The target is Mini-ribonuclease 3 from the Terrabacteria group: MKILRKACASGVARFTMDDVPSLSLAFLGDAVYAVYIRTFLIKEKPYLKPEQLHREANKLVSARAQSEALLYLKNEGILSPDEWDIAKKARNKSSATRAKNATIKEYRNASGIEALIGWLELHDAQDRIDVLMEKIIERGRDDDE

The starting binder is a 65-residue minibinder: HLSEEQIREEAERALREARRAAGELAVLLARAAETGRADQDEIDREKRRIRRYKELGEEYFEELQ

Predicted structure:
Amino acid sequence: MKILRKACASGVARFTMDDVPSLSLAFLGDAVYAVYIRTFLIKEKPYLKPEQLHREANKLVSARAQSEALLYLKNEGILSPDEWDIAKKARNKSSATRAKNATIKEYRNASGIEALIGWLELHDAQDRIDVLMEKIIERGRDDDE
Amino acid sequence: HLSEEQIREEAERALREARRAAGELAVLLARAAETGRADQDEIDREKRRIRRYKELGEEYFEELQ
Repeated sequence: MKILRKACASGVARFTMDDVPSLSLAFLGDAVYAVYIRTFLIKEKPYLKPEQLHREANKLVSARAQSEALLYLKNEGILSPDEWDIAKKARNKSSATRAKNATIKEYRNASGIEALIGWLELHDAQDRIDVLMEKIIERGRDDDE
Repeated sequence: HLSEEQIREEAERALREARRAAGELAVLLARAAETGRADQDEIDREKRRIRRYKELGEEYFEELQ
């Protein structure tokens, strides 16, 4: 891979964690997000019938659900300004043109929350990941009828 | 053929492997950021492991139905 150089250092600039592409962060965050949710359901809800288990997982891991999660975290003031900036950057870099059951806006928002989770994973911020994921799970369950 | 308990255990195992591979990918990306050099072959390998184990865990998860 070619070393990326930034003009800001007036010479040899180092590639920093802020230079990791948003799509790479989203890939990482997709894995962390999906694994967290499915692990939670298997461990905490072993009593759910098969159909219920499938529906509960889809309610939390779909692009629409991820979009709603990002907006919830933002609107409730749970995200720091830096965290929101990471998600916004990823939304703006996303070219989600193949969302089967989600709008383009929903798919881009999903990439935003995934990139945020990936960024936290990159920084070894597991406690913060746990806080955000727990709030996402609690919101998704409390809104069910 | 596997029992419900065995299917659940396999799903959990696959999900743990996906989580571990995600952690390894994060280390590789952080190292690339720090050094300015990416080990693309290792990054691609971990991405494939993540996809494989995540899909396997999801398949076992659905077999609980």

The binder lays two helices across a mostly helical face of the target. The first runs past the target's I42, V35, E121 and F15. The second covers the target's F27, forms salt bridges with D30 and R38, and sets its own F61 among the target's R38, L41, I42, L53 and A57. All structures and binding effects here come from evaluating computer-generated interfaces, and none is measured. Changes always refer to binder residues, and each variant is compared with the working design, the best one up to that point.

A30W/A33W is expected to be a much weaker binder. Both alanines lie late in the first helix, where A30 grazes the target's L122 and A33 rests against its F15. With the tryptophans in, the model cannot place the binder reliably. Two indole rings probably need more room than this close approach offers, though either could be the main problem.

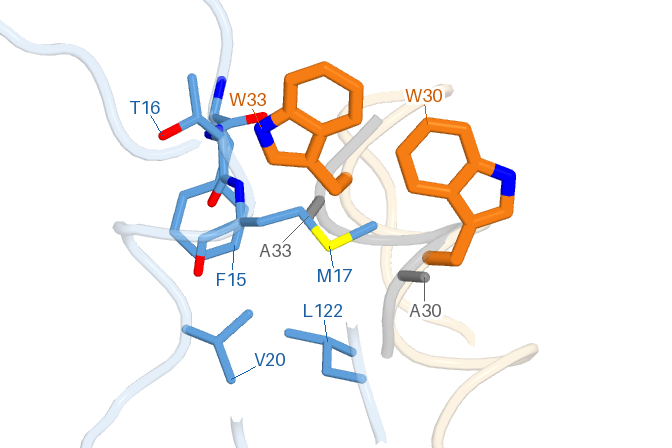
A30W/A33W laid onto the earlier pose near the target's F15, V20 and L122, with old side chains in gray, new ones in orange and target residues in blue. Only one of the repeated predictions is pictured each time, with dashes for its possible hydrogen bonds; the discussion ignores those that don't recur across predictions.

G36L is computed to be strongly unfavorable. G36 sits in the loop between the helices and makes no lasting contact with the target, yet replacing it leaves the binding pose uncertain. Glycine can adopt backbone angles that are costly for leucine, so my inference is that the turn needs that freedom.

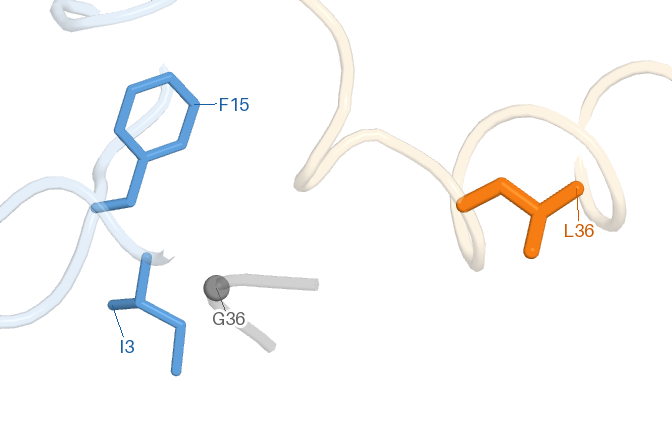
G36L laid onto the earlier pose, with the target's I3 and F15.

A33V makes essentially no predicted difference. Valine keeps the alanine's contact with the target's F15 and also reaches D19. A nonpolar group has little to offer an aspartate, which may be why the extra reach brings nothing. The starting binder remains the working design.

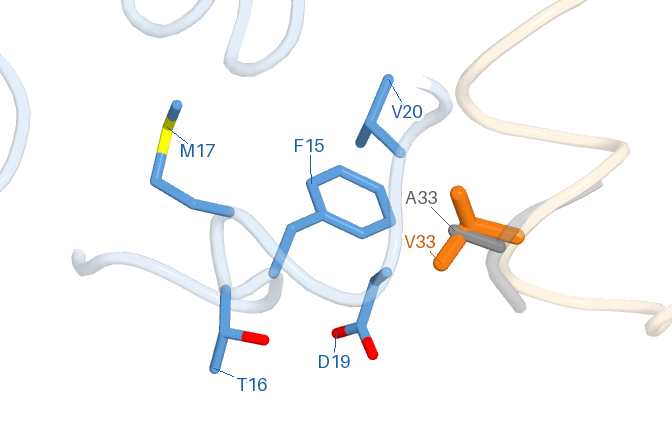
A33V beside the target's F15, D19 and V20.

For A18G/L64A, the predicted effect is strongly negative. A18, in the first helix, only brushes the target's V35, while L64, in the tail, lightly meets its P50 and L53. The variant has no dependable pose. Both changes remove nonpolar surface, and glycine tends to destabilize a helix, so the cost could lie in the fold as well as the interface.

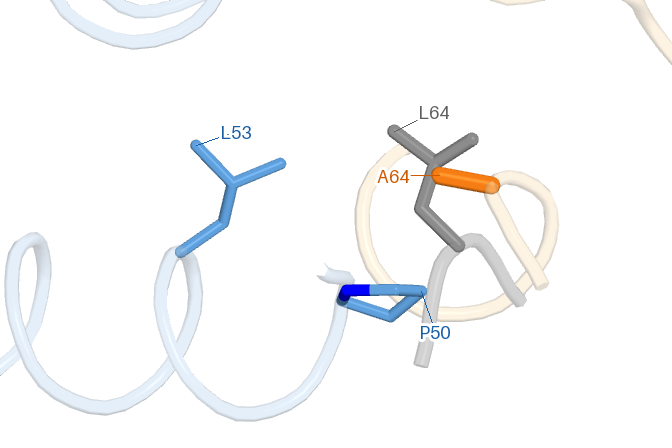
L64A with the target's P50 and L53.

R19M/R37D underperforms by a wide margin in silico. From the first helix, R19 lies along the target's V32 and V35, forms a salt bridge with E121 and hydrogen-bonds to Q126. R37 is a loop residue with no regular partner on the target. No reliable complex emerges. Methionine cannot reproduce arginine's polar interactions, which makes it a suspect, but the charge reversal in the loop may also contribute.

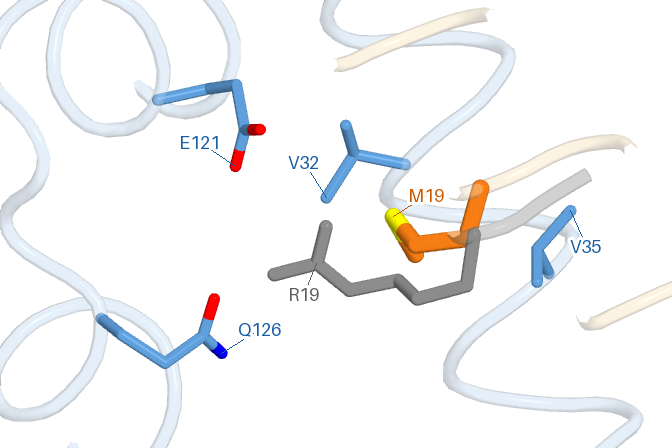
R19M among the target's V32, V35, E121 and Q126.

E12L is expected to be a stronger binder. The glutamate, in the first helix, leans only on the target's I42, whereas leucine also reaches T39 and K43. Leucine suits a helix and can cover I42 and the aliphatic stem of K43 without burying a charge, which plausibly explains the gain. This variant becomes the working design.

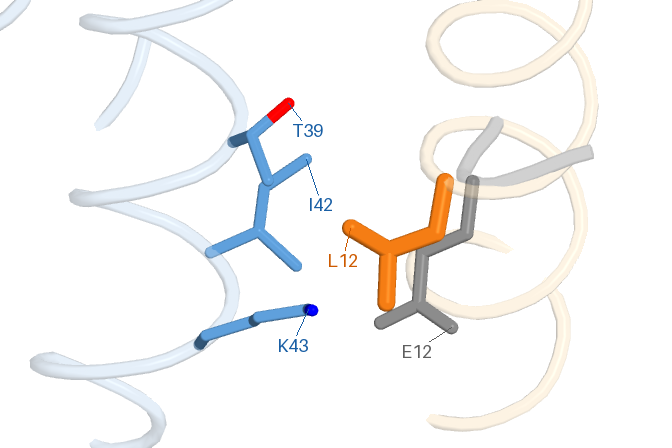
E12L against the target's T39, I42 and K43.

L15F performs about as well as the working design in silico. One turn further along the helix, the ring keeps leucine's contacts with the target's V35 and R38 and adds I42. Elsewhere, the binder's R19 loses the target's V35, while its tail trades the target's P50 for L53 and H54. These gains and losses may cancel, and L15 stays.

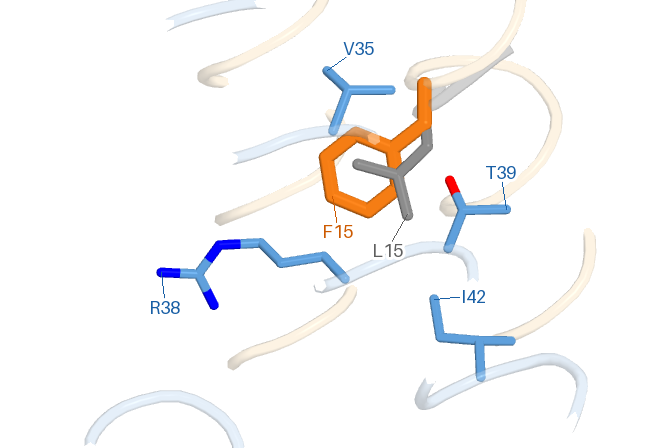
L15F with the target's V35, R38, T39 and I42.

A33V, now in the E12L background, is computed to be unfavorable. Here alanine already touches the target's F15 and D19, and valine meets the same residues, so the contacts do not explain the drop. Taken with the earlier neutral result, this gives no reason to prefer valine at this position.

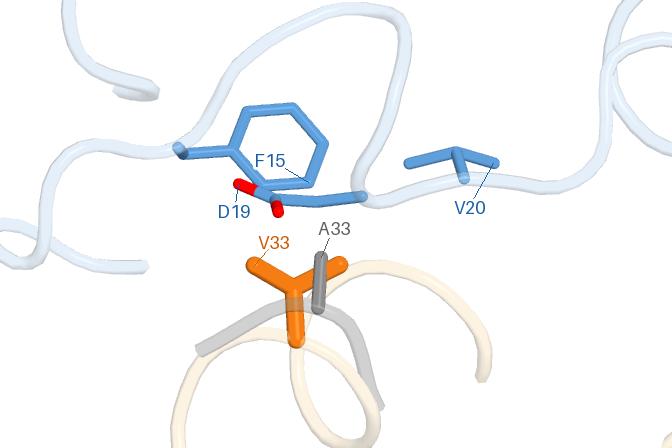
A33V next to the target's F15, D19 and V20.

R8D/A26I has a large negative predicted effect. In the working design, R8 lies against the target's I42 and P46 and hydrogen-bonds to the backbone of P46 and L48. Further down the first helix, A26 sits against the target's E121. The model finds no convincing placement for the variant. Aspartate cannot donate hydrogen bonds to backbone carbonyls, and isoleucine may crowd the space that alanine fills, but the two effects cannot be separated.

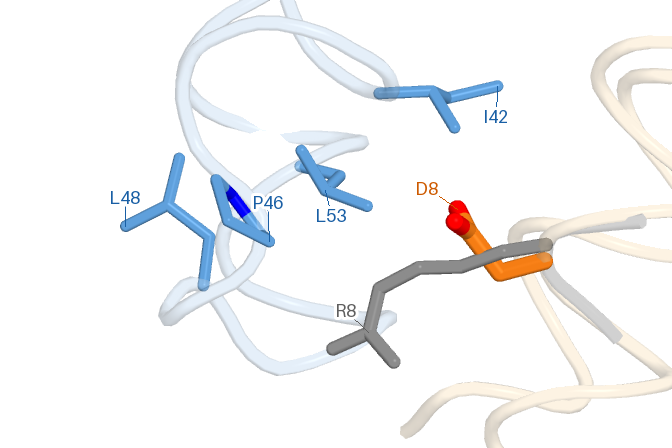
R8D laid onto the earlier pose, with the target's I42, P46, L48 and L53.

R19N/A33M is expected to bind far more weakly. Asparagine keeps only a faint contact with the target's V35, giving up V32, the E121 salt bridge and the Q126 hydrogen bond. Methionine at 33 retains the target's F15 and exchanges D19 for V20 and L122. The binder's L12 also slips off the target's K43, while its F61 gains H54. The short, neutral asparagine looks like the likelier culprit, though it is not tested alone.

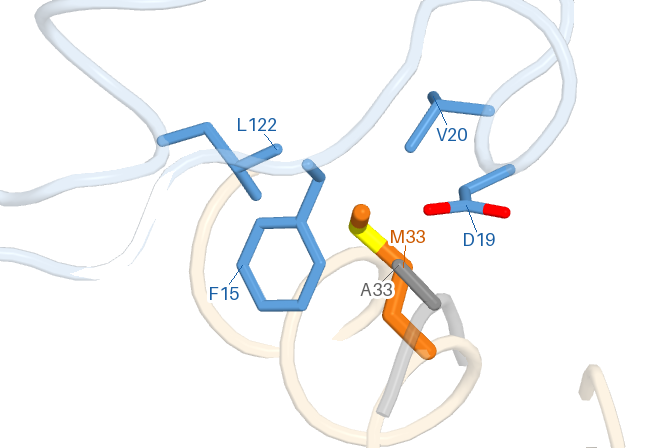
A33M near the target's F15, D19, V20 and L122.

L12R/I50L is computed to be highly unfavorable. Arginine at 12 holds on to the target's I42 but loses T39 and K43, and it brings a positive charge near that lysine. In the second helix, position 50 moves from the target's F27 to A31. The binder's R19 and L64 also lose the target's V32 and P50, respectively. Giving up the helpful L12 probably accounts for at least part of the loss.

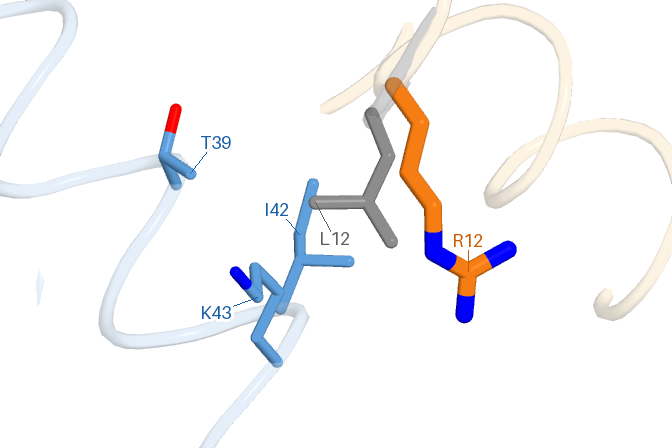
L12R beside the target's T39, I42 and K43.

L64I/Q65P outperforms the working design in silico. Isoleucine touches the target's P50 just as leucine does, and neither residue at 65 has a persistent contact in this comparison. The differences appear nearby, where the binder's Y60 gains the target's I42 and L53, and its E62 loses H54. A stiffer tail may reseat the end of the second helix, although neither change can be credited alone. Both are carried forward alongside E12L.

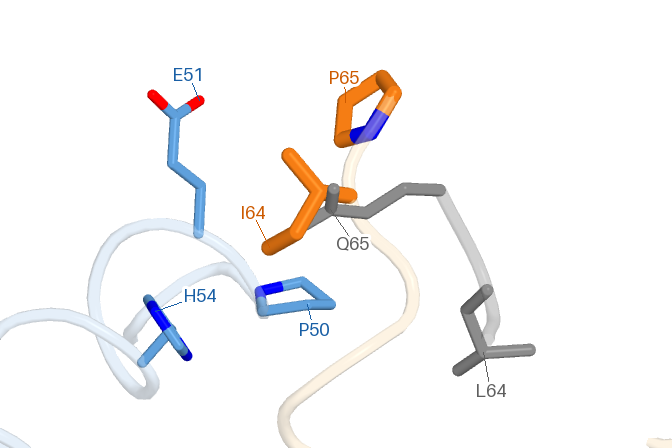
L64I/Q65P with the old binder laid onto the new pose, near the target's P50, E51 and H54.

The predicted effect of V27A is roughly neutral. Neither side chain at this first-helix position engages the target. There are shifts elsewhere: the binder's K54 gains the target's A34, its K47 loses a hydrogen bond to S24, and its E63 approaches the like-charged E51. With no net benefit, the working design keeps V27.

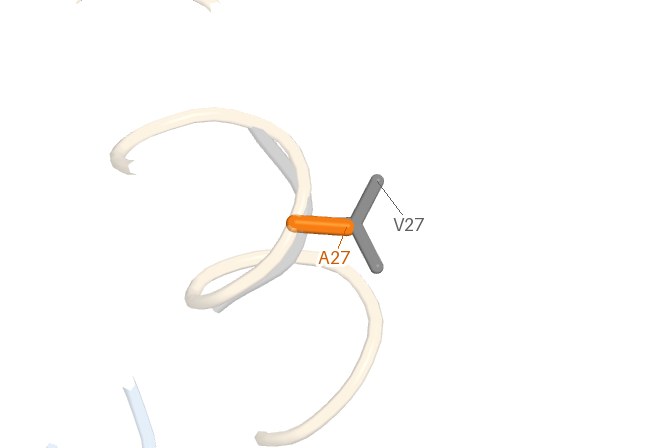
V27A, with no target residue close enough to be drawn.

For E4R/I50L, the predicted effect is positive. E4, near the start of the first helix, has no stable contact, but arginine hydrogen-bonds to the backbone of the target's P46 and L48, a loop that R8 reaches in earlier models. Leucine at 50 keeps the target's F27 and adds A31. The binder's L29, E62 and I64 gain the target's L122, H54 and I42, respectively, while its R8, R19 and A26 lose P46, V32 and L28.

Arginine's reach and hydrogen-bond donors suit exposed loop carbonyls, but the gain belongs to the pair, and both changes join the working design. Since I50L is acceptable here, L12R looks more responsible for the earlier L12R/I50L result.

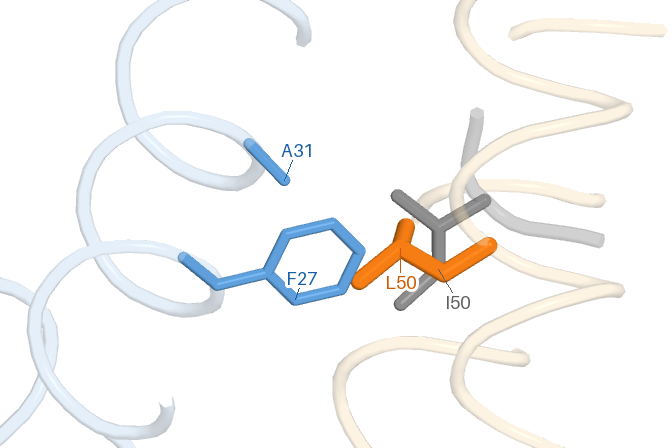
I50L against the target's F27 and A31.

R19Y underperforms heavily in silico. Tyrosine still touches the target's V35, but the salt bridge to E121 and the hydrogen bond to Q126 disappear. Further along the helix, the binder's L29, A33 and E34 lose the target's S24, D19 and F15, respectively. This single change supports what the methionine and asparagine variants suggest: the position seems to need a long, positively charged side chain, and nonpolar contact with V35 is not enough.

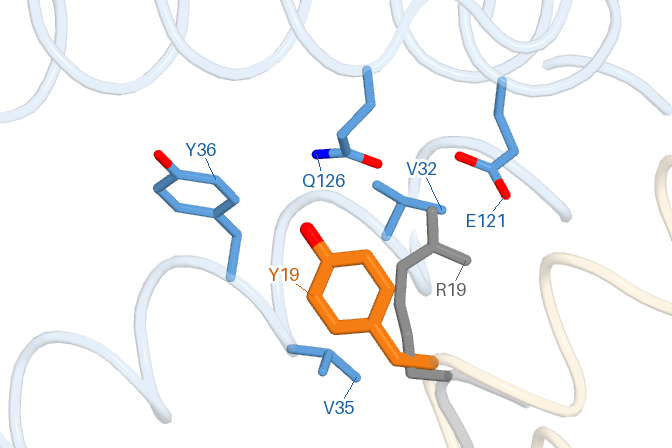
R19Y with the target's V32, V35, Y36, E121 and Q126.

A33V/F61Q is expected to be a substantially weaker binder. Valine again meets the target's F15 and D19. Glutamine at 61 hydrogen-bonds to the target's R38 and stays against I42 and L53, but loses L41 and A57. The binder's A26 and L29 also leave the target's L122, and its E62 loses a backbone hydrogen bond to H54. A33V alone is neutral or less damaging in earlier backgrounds, so much of this drop probably comes from putting a smaller, polar side chain into a largely hydrophobic pocket.

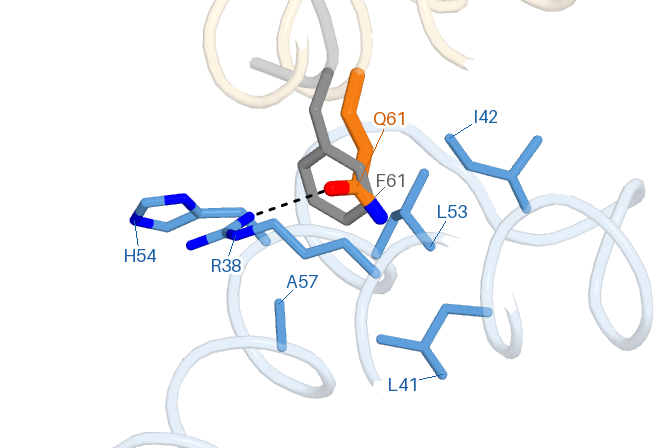
F61Q among the target's R38, L41, I42, L53, H54 and A57.

The best design overall carries E4R/E12L/I50L/L64I/Q65P. It has a confidently modelled interface and is predicted to bind far better than the starting binder.

Its sequence is: HLSREQIREEALRALREARRAAGELAVLLARAAETGRADQDEIDREKRRLRRYKELGEEYFEEIP

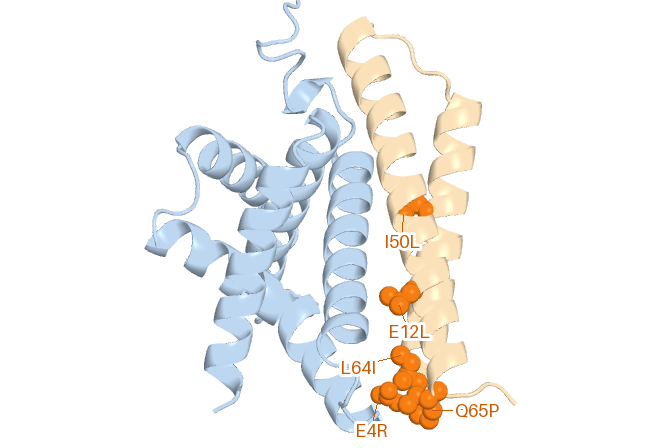
The whole final complex, with the target in pale blue, the binder in pale orange and side chains that differ from the start as orange spheres.

For this target, the predictions favor nonpolar cover around its I42, with long charged side chains reaching polar partners nearby. The clearest single-change evidence is for leucine at binder position 12, against the target's I42 and K43, and arginine at 19, pairing with E121 and Q126. Phenylalanine at 61 appears well matched to the pocket formed by the target's L41, I42, L53 and A57, and position 15 accepts leucine or phenylalanine over V35.

Support from paired changes is less direct. It favors arginines at binder positions 4 and 8, facing the target's backbone carbonyls, leucine at 50 over its F27 and A31, and an isoleucine-proline tail. The binder's salt bridges from E34, K54 and E58 to the target's R14, D30 and R38 are present in the best model but untested.

The predictions also favor keeping glycine at 36 in the turn and alanine at 33, and probably alanines at 18, 26 and 30. They argue against adding bulk where the first helix passes close to the target, removing the charge at 19, or putting charged or polar side chains at 12 and 61.